# Redesigning a minibinder for a Shewanella AraC-family regulator

The target is an AraC-family transcriptional regulator from Shewanella, possibly one domain of it.

Target sequence: MQSIAYAQDKCIDSQLLAASIVVMFEHRGLNVDRLLKGTGIFKQDLQLIEHMISPLQLMSLIDNAMALWPGNDLAFLLGQQWLPLQSGALTNGLFCCNSLTQMQRFWHKYHWSSQPWLQGWHWRTKQMQHLLLQLDIGAQRQQRFFTELALSSLVSTYKRLTHRVWQGHFALPYAEPKLLDQYYKYLGHDLSFNQPICVISYNASTRHEPLELANSQGLKLARQQVSQQRQAAKHQIGLPAYIRLLLTRPKTRCYTLPQVAERLGLSSATLKRRLKAYDISFQQLQDEANMQHAIFLLAVSGESNLTIAKQLHFADSNNFRRSFKRWTGQLPSQFKYWLSHAN

Starting binder sequence: MSYEDELDKAFKTADVENGSEEDKEYFRKLAAELSDEDREALKKVVKAWLEQGPMAAREAQLPLGDRYSDNDLDILVDFVIDQAEEALVKAAE

Computed backbone of the complex, before any changes:
Amino acid sequence: MQSIAYAQDKCIDSQLLAASIVVMFEHRGLNVDRLLKGTGIFKQDLQLIEHMISPLQLMSLIDNAMALWPGNDLAFLLGQQWLPLQSGALTNGLFCCNSLTQMQRFWHKYHWSSQPWLQGWHWRTKQMQHLLLQLDIGAQRQQRFFTELALSSLVSTYKRLTHRVWQGHFALPYAEPKLLDQYYKYLGHDLSFNQPICVISYNASTRHEPLELANSQGLKLARQQVSQQRQAAKHQIGLPAYIRLLLTRPKTRCYTLPQVAERLGLSSATLKRRLKAYDISFQQLQDEANMQHAIFLLAVSGESNLTIAKQLHFADSNNFRRSFKRWTGQLPSQFKYWLSHAN
Amino acid sequence: MSYEDELDKAFKTADVENGSEEDKEYFRKLAAELSDEDREALKKVVKAWLEQGPMAAREAQLPLGDRYSDNDLDILVDFVIDQAEEALVKAAE
Repeated sequence: MQSIAYAQDKCIDSQLLAASIVVMFEHRGLNVDRLLKGTGIFKQDLQLIEHMISPLQLMSLIDNAMALWPGNDLAFLLGQQWLPLQSGALTNGLFCCNSLTQMQRFWHKYHWSSQPWLQGWHWRTKQMQHLLLQLDIGAQRQQRFFTELALSSLVSTYKRLTHRVWQGHFALPYAEPKLLDQYYKYLGHDLSFNQPICVISYNASTRHEPLELANSQGLKLARQQVSQQRQAAKHQIGLPAYIRLLLTRPKTRCYTLPQVAERLGLSSATLKRRLKAYDISFQQLQDEANMQHAIFLLAVSGESNLTIAKQLHFADSNNFRRSFKRWTGQLPSQFKYWLSHAN
Repeated sequence: MSYEDELDKAFKTADVENGSEEDKEYFRKLAAELSDEDREALKKVVKAWLEQGPMAAREAQLPLGDRYSDNDLDILVDFVIDQAEEALVKAAE
């Protein structure tokens, strides 16, 4: 049986993000005792090698940090300093990559070991790359924080490794903030808010640009270290990530909540409760998997709306079109055009 | 150079440059068991991943699903791409 992390399990290295938040508060003269209050995280433990915290502890810490930080730039500042990605072998490997394509692939394979809150799935054409970001931890109250962190990290890493200004588009799954000064400063102007999903889009030329610190031997060593750390980990995967894995695979795509619960040796009620602890429902994961399957059928297989509606068990093609727009913000025809065009 | 040539090269050299010794040994066992038919099907999976993305690769794995677990297929695809990533990515794009 795969070793699955539940929301109370101590499965997140405290050095990945929690320690960085504490350091940021200390550097600004802010009260760390208030930051840590009610989280079950003790400052002295953050100095210990291999100290672990739970998804619940991390979410609580971020809630406190967002309430206590006096500005609107905490997640951007953390991302600028590359601190959430300072996870030893993973970070070293990312910097050794020769292209964004290689970097994305390396991150996709190993992100659980260092960034268990974030997943990415991509679609590519000859002209464009699109990366869908999904949150396994903090998908509700902490969504804006984790999104800002991830995008700031991408932009700052790109600039450091290419000495160029990021030219991609960010579709953001939340309302436009009243002040866009931090977004313009850290992410640029190519932004869309109020989208149902978070998508990063950029030209094919960008994904092939050479990276300054490329080092194939360094990447090889980092890959070995990350693989060994992953194999030695007490928890191999988080519960939401495991369910996404099942629902995106053809053989298990149609699994219901009771079938997933049976596979895990749990009751349906226990599975629901454990997902609720992550602030995620099985229906949400199912809808997201259906969206990804629909995008594949539409963009790769070239299926008609009628055929896709049948394969996804919709009553008719109009119901599919409405659901697709709800999931992606675009009608199927608009989405197909968008996949292949730079603007 | 074609995807076919790059993939054949990757299968021949994949087990010497990357991964732990346990991973290399496991890959050698899986690769040794591949028939010519299964190898050709796996090349299609790698091509789908490189040209379209991970969902396309998962759909292309269906013909192999009766003979291999999803985990074994993920290992084979990852090892082939990891061993020849630079060349395969350039050939795909």

All structures and binding outcomes here are computed predictions, not measurements.

## Trial 1: L62A and D78W

What happens when the binder's L62 shrinks to alanine and D78, in helix 5, becomes tryptophan?

Result: The variant is a better predicted binder than the start and becomes the baseline. D78 forms salt bridges with target R105 and K109, whereas W78 lies against target H108 and K109. A62, in helix 4, keeps leucine's contact with target P250, and binder D70 gains a salt bridge to target R263. The new contacts may outweigh the lost charge pairs, but neither change is tested alone.

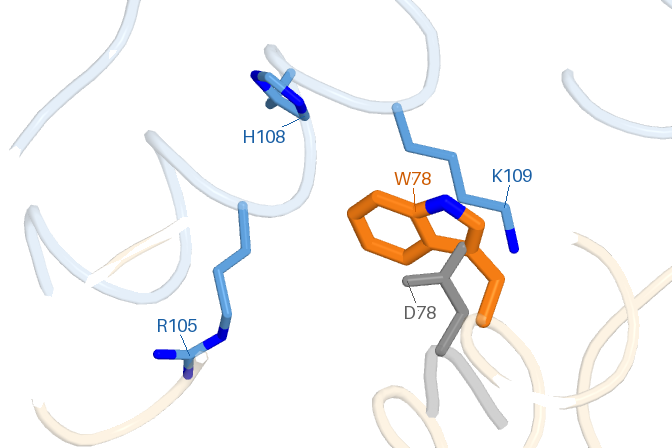
D78W beside target R105, H108 and K109, with the old side chain gray, the new one orange and target residues blue. Each close-up shows one of several predicted models, with close polar atoms joined by dashes; the text goes by what most predictions agree on, which may be fewer bonds.

## Trial 2: G53S, M55T and E59V

How does the binder fare with serine at loop position 53, and threonine and valine in helix 4?

Result: It is a poorer predicted binder than the baseline. M55 rests on target Q292 and F296, while E59 touches target F296 and pairs with target R253. The variant sits differently, with all its new residues only grazing the target. Shorter, uncharged side chains probably cannot hold this patch.

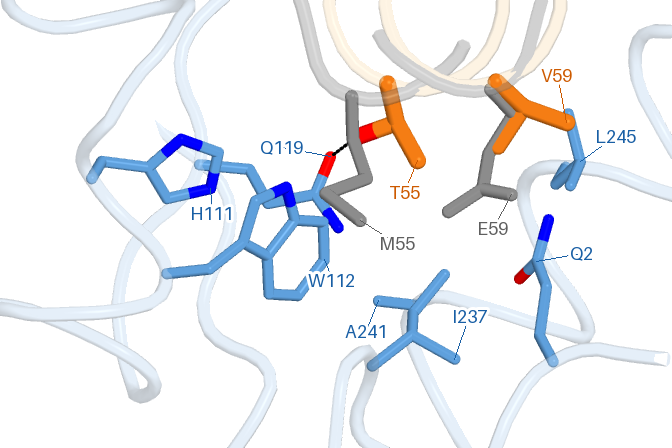
M55T and E59V near target H111, W112, Q119 and L245, with the old binder laid onto the new pose.

## Trial 3: M55L, E59Q and D70W

What if M55 becomes leucine, E59 glutamine and D70 tryptophan?

Result: This gives a far poorer predicted binder. It has no reliable placement, so its contacts are unknown. The changes remove the acids that pair with target R253 and R263, a plausible cost on such a basic surface.

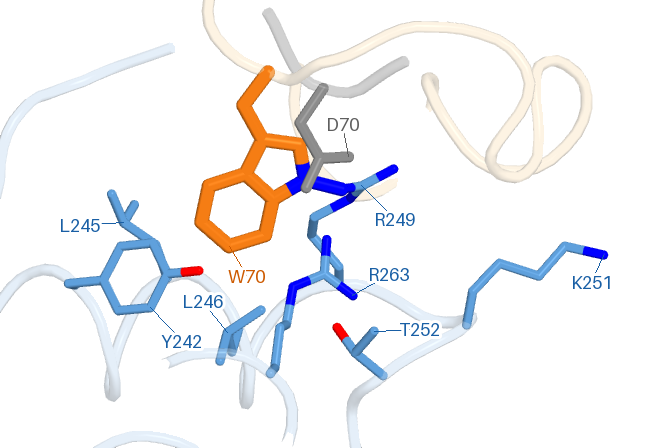
D70W near target L246, R249, K251 and R263.

## Trial 4: N18W, G53H and E85F

What do rings at binder loop positions 18 and 53, and at 85 in helix 5, do?

Result: They make a far poorer predicted binder, with no dependable pose. N18 and G53 hardly reach the target in the baseline, but E85 forms salt bridges with target R105 and R223. Phenylalanine cannot replace those, and the bulkier loops may also fit badly.

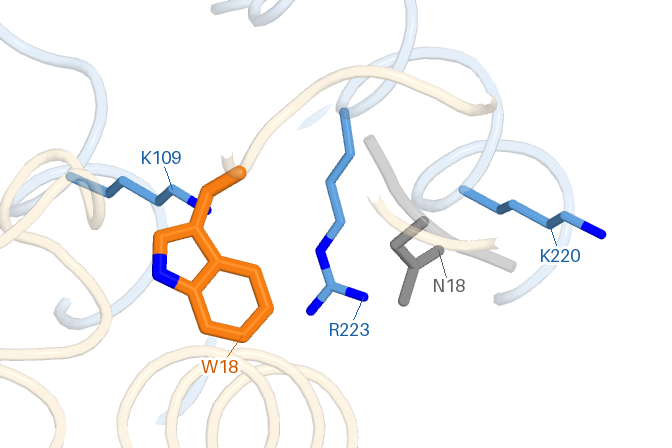
N18W near target K109, K220 and R223, with the variant laid onto the earlier pose.

## Trial 5: G53S, A62S and D74E

How do serines at 53 and 62, with a longer acid at 74, affect the binder?

Result: The design is a far poorer predicted binder and cannot be placed with confidence. In the baseline, A62 touches target P250 and D74 pairs with target R249. Glutamate keeps that charge, so the contacts explain little. One possibility is that the binder's loop needs the backbone freedom of G53.

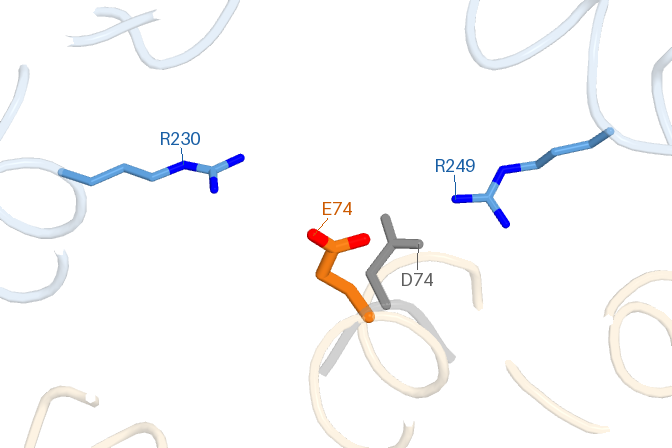
D74E near target R230 and R249, with the variant laid onto the earlier pose.

## Trial 6: R39K and P54Y

What follows from lysine at 39 in helix 3 and tyrosine at the start of helix 4?

Result: The pair yields a poorer predicted binder. Position 39 has no lasting target contact either way. Y54 keeps proline's packing against target H108 and W121 and adds a backbone hydrogen bond to target H122. Elsewhere, binder E17 loses target K220 and Q224, and binder L50 leaves target R105, which may offset that gain.

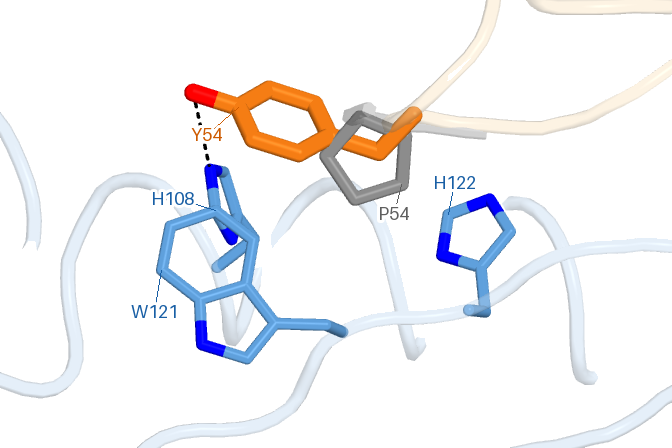
P54Y beside target H108, W121 and H122.

## Trial 7: D23R, W49A and M55Y

What if the binder reverses its charge at 23, loses a ring at 49 and gains one at 55?

Result: A poorer predicted binder emerges, in a shifted pose. R23 loses aspartate's hydrogen bond to target Q231. Where W49 lies against target R105 and H108, alanine only brushes R105. Y55 spreads over target W121, T248, Q292 and F296 and hydrogen-bonds to target H293, apparently without making up for the losses.

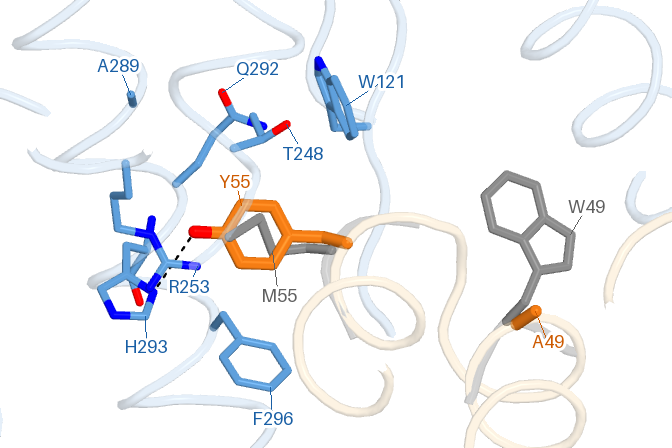
M55Y and W49A, with target W121, T248, Q292, H293 and F296.

## Trial 8: Q52S and A56I

How does a smaller residue at the end of helix 3 combine with a larger one in helix 4?

Result: The combination is a far poorer predicted binder, and its position is uncertain. In the baseline, Q52 meets target V300 and A56 meets target F296. Serine may fall short, while branched isoleucine may crowd a space suited to a methyl group.

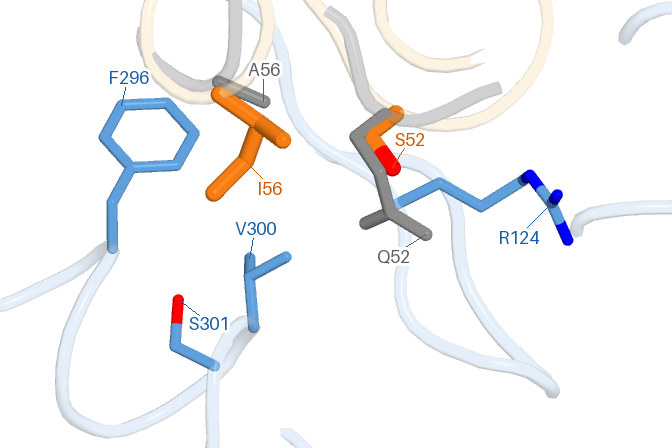
Q52S and A56I near target R124, F296, V300 and S301.

## Trial 9: E22R, L50Y and D70E

What comes of arginine at binder position 22, tyrosine at 50 and glutamate at 70?

Result: This is a far poorer predicted binder, with no trustworthy pose. In the baseline, E22 grazes target Q231, L50 leans on target R105, and D70 lies against target R249 while pairing with R263. Added positive charge, extra bulk or altered reach could each contribute.

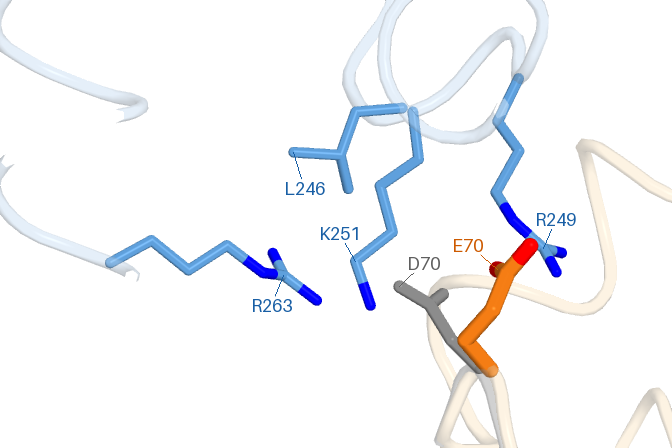
D70E near target L246, R249, K251 and R263, with the variant laid onto the earlier pose.

## Trial 10: Y26R, P54Y and W78D

What happens when P54Y comes with arginine at 26 and a return to aspartate at 78?

Result: Together they make a better predicted binder, and all three changes enter the baseline. D78 regains its salt bridges with target R105 and K109. Y54 rests on target H108 and W121, and its backbone hydrogen-bonds to that of target H122. Binder Q52 likewise bonds to the backbone of target R124, while position 26 stays out of steady contact. Since P54Y also appears in the poorer design of trial 6, its value may depend on the accompanying changes.

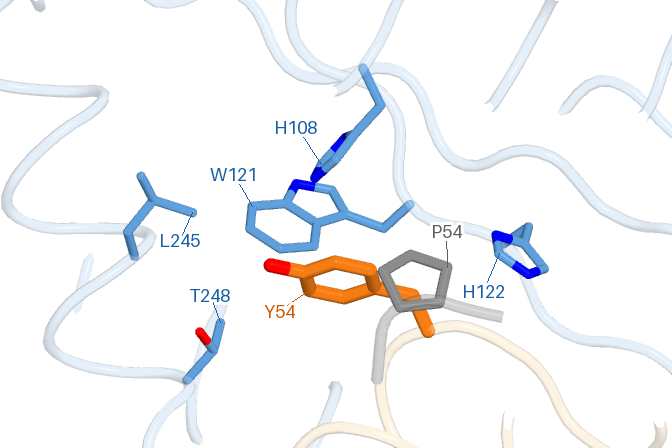
P54Y among target H108, W121, H122, L245 and T248.

## Trial 11: K12E and A84G

How does the binder respond to a charge reversal in helix 1 and a glycine in helix 5?

Result: It becomes a poorer predicted binder. Neither position holds a target contact before or after, yet binder R58 and D78 lose hydrogen bonds to target T248 and R105, respectively. Glycine tends to loosen helices, so the effect may be indirect.

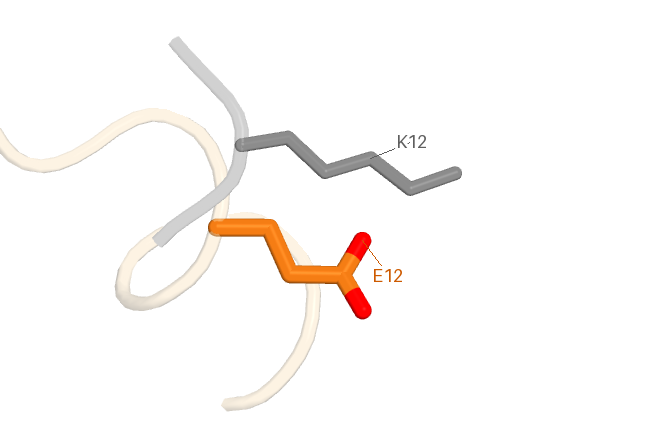
K12E, with the old binder laid onto the new pose and no target residue close enough to draw.

## Trial 12: R58E, V77E and D82Y

What if the binder takes glutamates at 58 and 77 and tyrosine at 82?

Result: It is about as good a predicted binder as the baseline, which stays. The pose, however, is different. R58 hydrogen-bonds to target L245 and T248, close to the like charge of target R249, whereas E58 pairs with target R230. E77 takes over D82's salt bridge to target R105, and Y82 meets target H208. This basic surface seems to offer acids alternative partners.

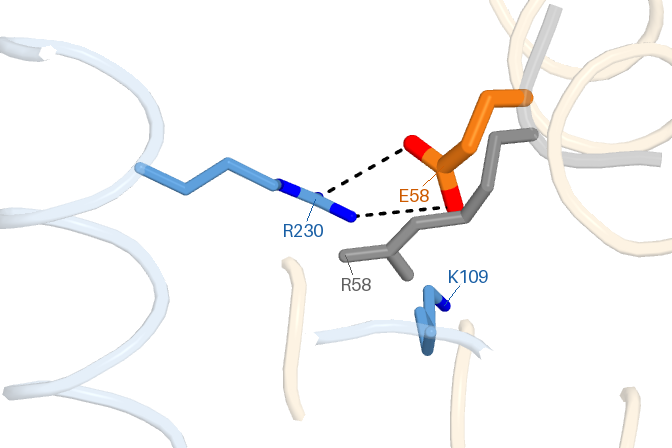
R58E near target K109 and R230, with the old binder laid onto the new pose.

## Trial 13: W49Y, Y54P and A62L

How does tyrosine at 49 fare alongside the binder's original P54 and L62?

Result: The variant is a comparable predicted binder and is not carried forward. It adopts another pose, in which Y49 lacks tryptophan's contact with target R105 but touches and hydrogen-bonds to target H122. P54 retains only target H108, and L62 leaves target P250. Another aromatic ring may be able to do part of W49's job.

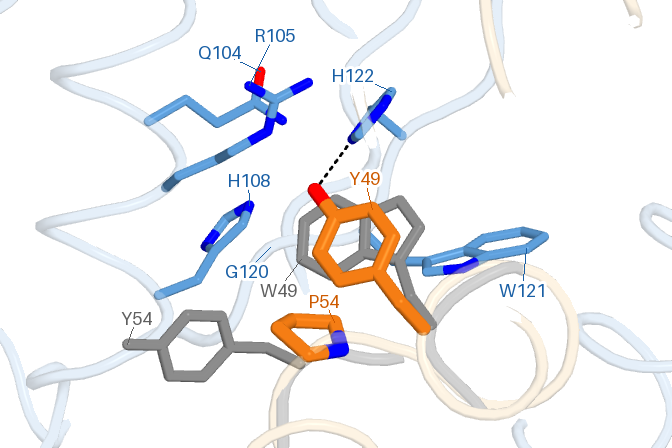
W49Y and Y54P near target R105, H108, W121 and H122, with the old binder laid onto the new pose.

## Trial 14: E4F, A10L and K12E

What do two larger hydrophobic residues and a charge reversal do in the binder's helix 1?

Result: They produce a better predicted binder, which becomes the baseline. None of these positions has a steady target contact, old or new, so direct contacts do not explain the gain. Binder W49 does add packing against target H108 and a backbone hydrogen bond to target H122, perhaps because the helices settle differently. K12E also appears in the poorer design of trial 11, so it cannot take the credit alone.

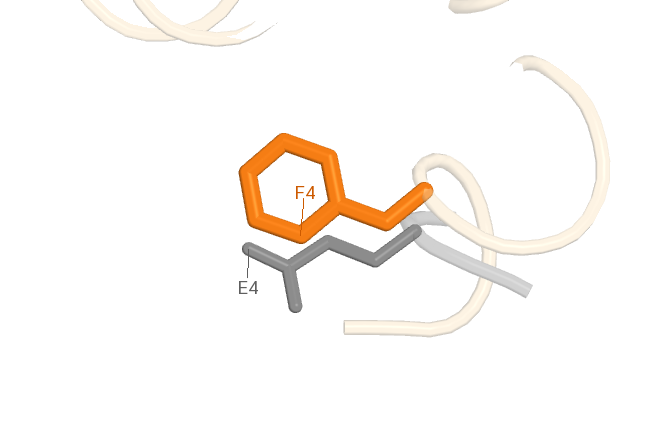
E4F, with no target residue close enough to draw.

## Trial 15: Q52F, Y54V and E85K

What is the effect of phenylalanine at binder position 52, valine at 54 and lysine at 85?

Result: The outcome is a far poorer predicted binder that cannot be reliably positioned. In the baseline, Q52 and Y54 bond to the target's backbone at R124 and H122, and E85 lies against target R105. Valine probably covers less of target H108 and W121 than tyrosine does, and lysine may repel target R105.

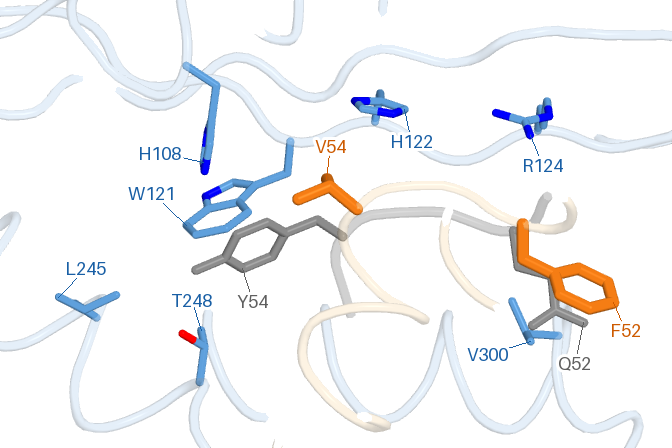
Y54V and Q52F near target H108, W121, H122, R124 and V300.

## Trial 16: W49Q and Q52D

What if helix 3 carries glutamine at 49 and aspartate at 52?

Result: The design is a far poorer predicted binder. W49 packs against target R105, H108 and H122, but Q49 only skims H122. D52 preserves glutamine's contacts with target R124 and V300, making the missing ring the likelier cause. Binder D78 also loses its salt bridge to target R105.

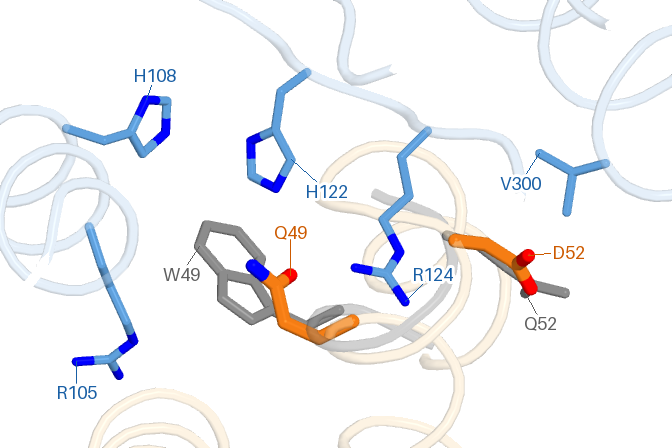
W49Q and Q52D beside target R105, H108, H122, R124 and V300.

## Trial 17: W49T and I81Q

How do polar replacements for the binder's W49 and I81 compare with the baseline?

Result: They leave a far poorer predicted binder. T49 makes only glancing contact with target R105, H122 and R124, and Q81 largely loses isoleucine's contact with target R105. Binder D78 loses its bonds to that arginine too. The nonpolar surfaces of W49 and I81 may help hold it in place for pairing.

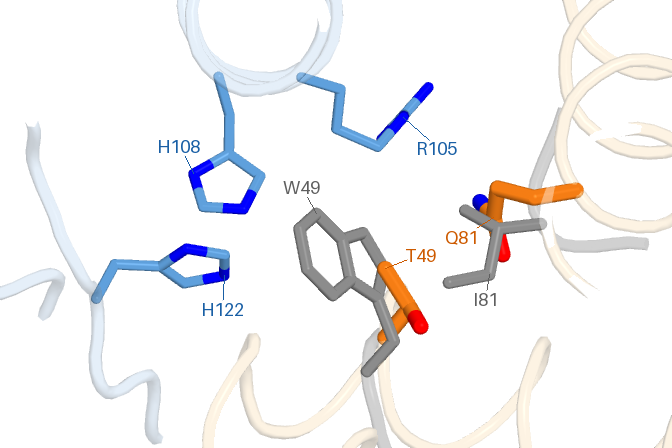
W49T and I81Q beside target R105, H108 and H122.

## The final design

The best design comes from trial 14 and is a far better predicted binder than the start. It carries E4F, A10L, K12E, Y26R, P54Y and L62A, with position 78 back at aspartate.

Final binder sequence: MSYFDELDKLFETADVENGSEEDKERFRKLAAELSDEDREALKKVVKAWLEQGYMAAREAQAPLGDRYSDNDLDILVDFVIDQAEEALVKAAE

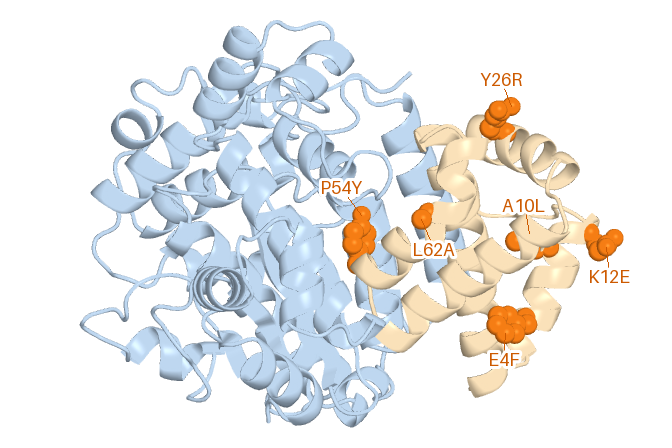
The final complex, with the target pale blue, the binder pale orange and side chains that differ from the start as orange spheres.

## What this target wants from a binder

Every trial combines changes, so preferences at single positions are inferences. Most clearly, the predictions favor a large aromatic residue at binder position 49, against target R105, H108 and H122. Designs with alanine, glutamine or threonine there all fare worse, while one with tyrosine holds level in another pose.

Nearby, the favored design uses Q52 and Y54 for backbone hydrogen bonds to the target strand bearing H122 and R124, with glycine between them. In helix 4, it keeps flexible M55 against target T248 and Q292, small A56 against target F296 and V300, and A62 against target P250.

Around this core, the predictions favor acids facing the target's basic residues: binder E59 for R253, D70 and D74 for R249, D70 also for R263, and D78 and D82 for the R105 and K109 patch, beside the binder's nonpolar I81. Position 78 also tolerates tryptophan.

The predictions argue against removing the ring at 49, replacing Q52, G53 or M55, or taking the negative charge from 59 or 85. Even lengthening the acids at 70 or 74 appears only in poorer designs. Positions outside the interface deserve care too, since changes there move predicted binding in both directions.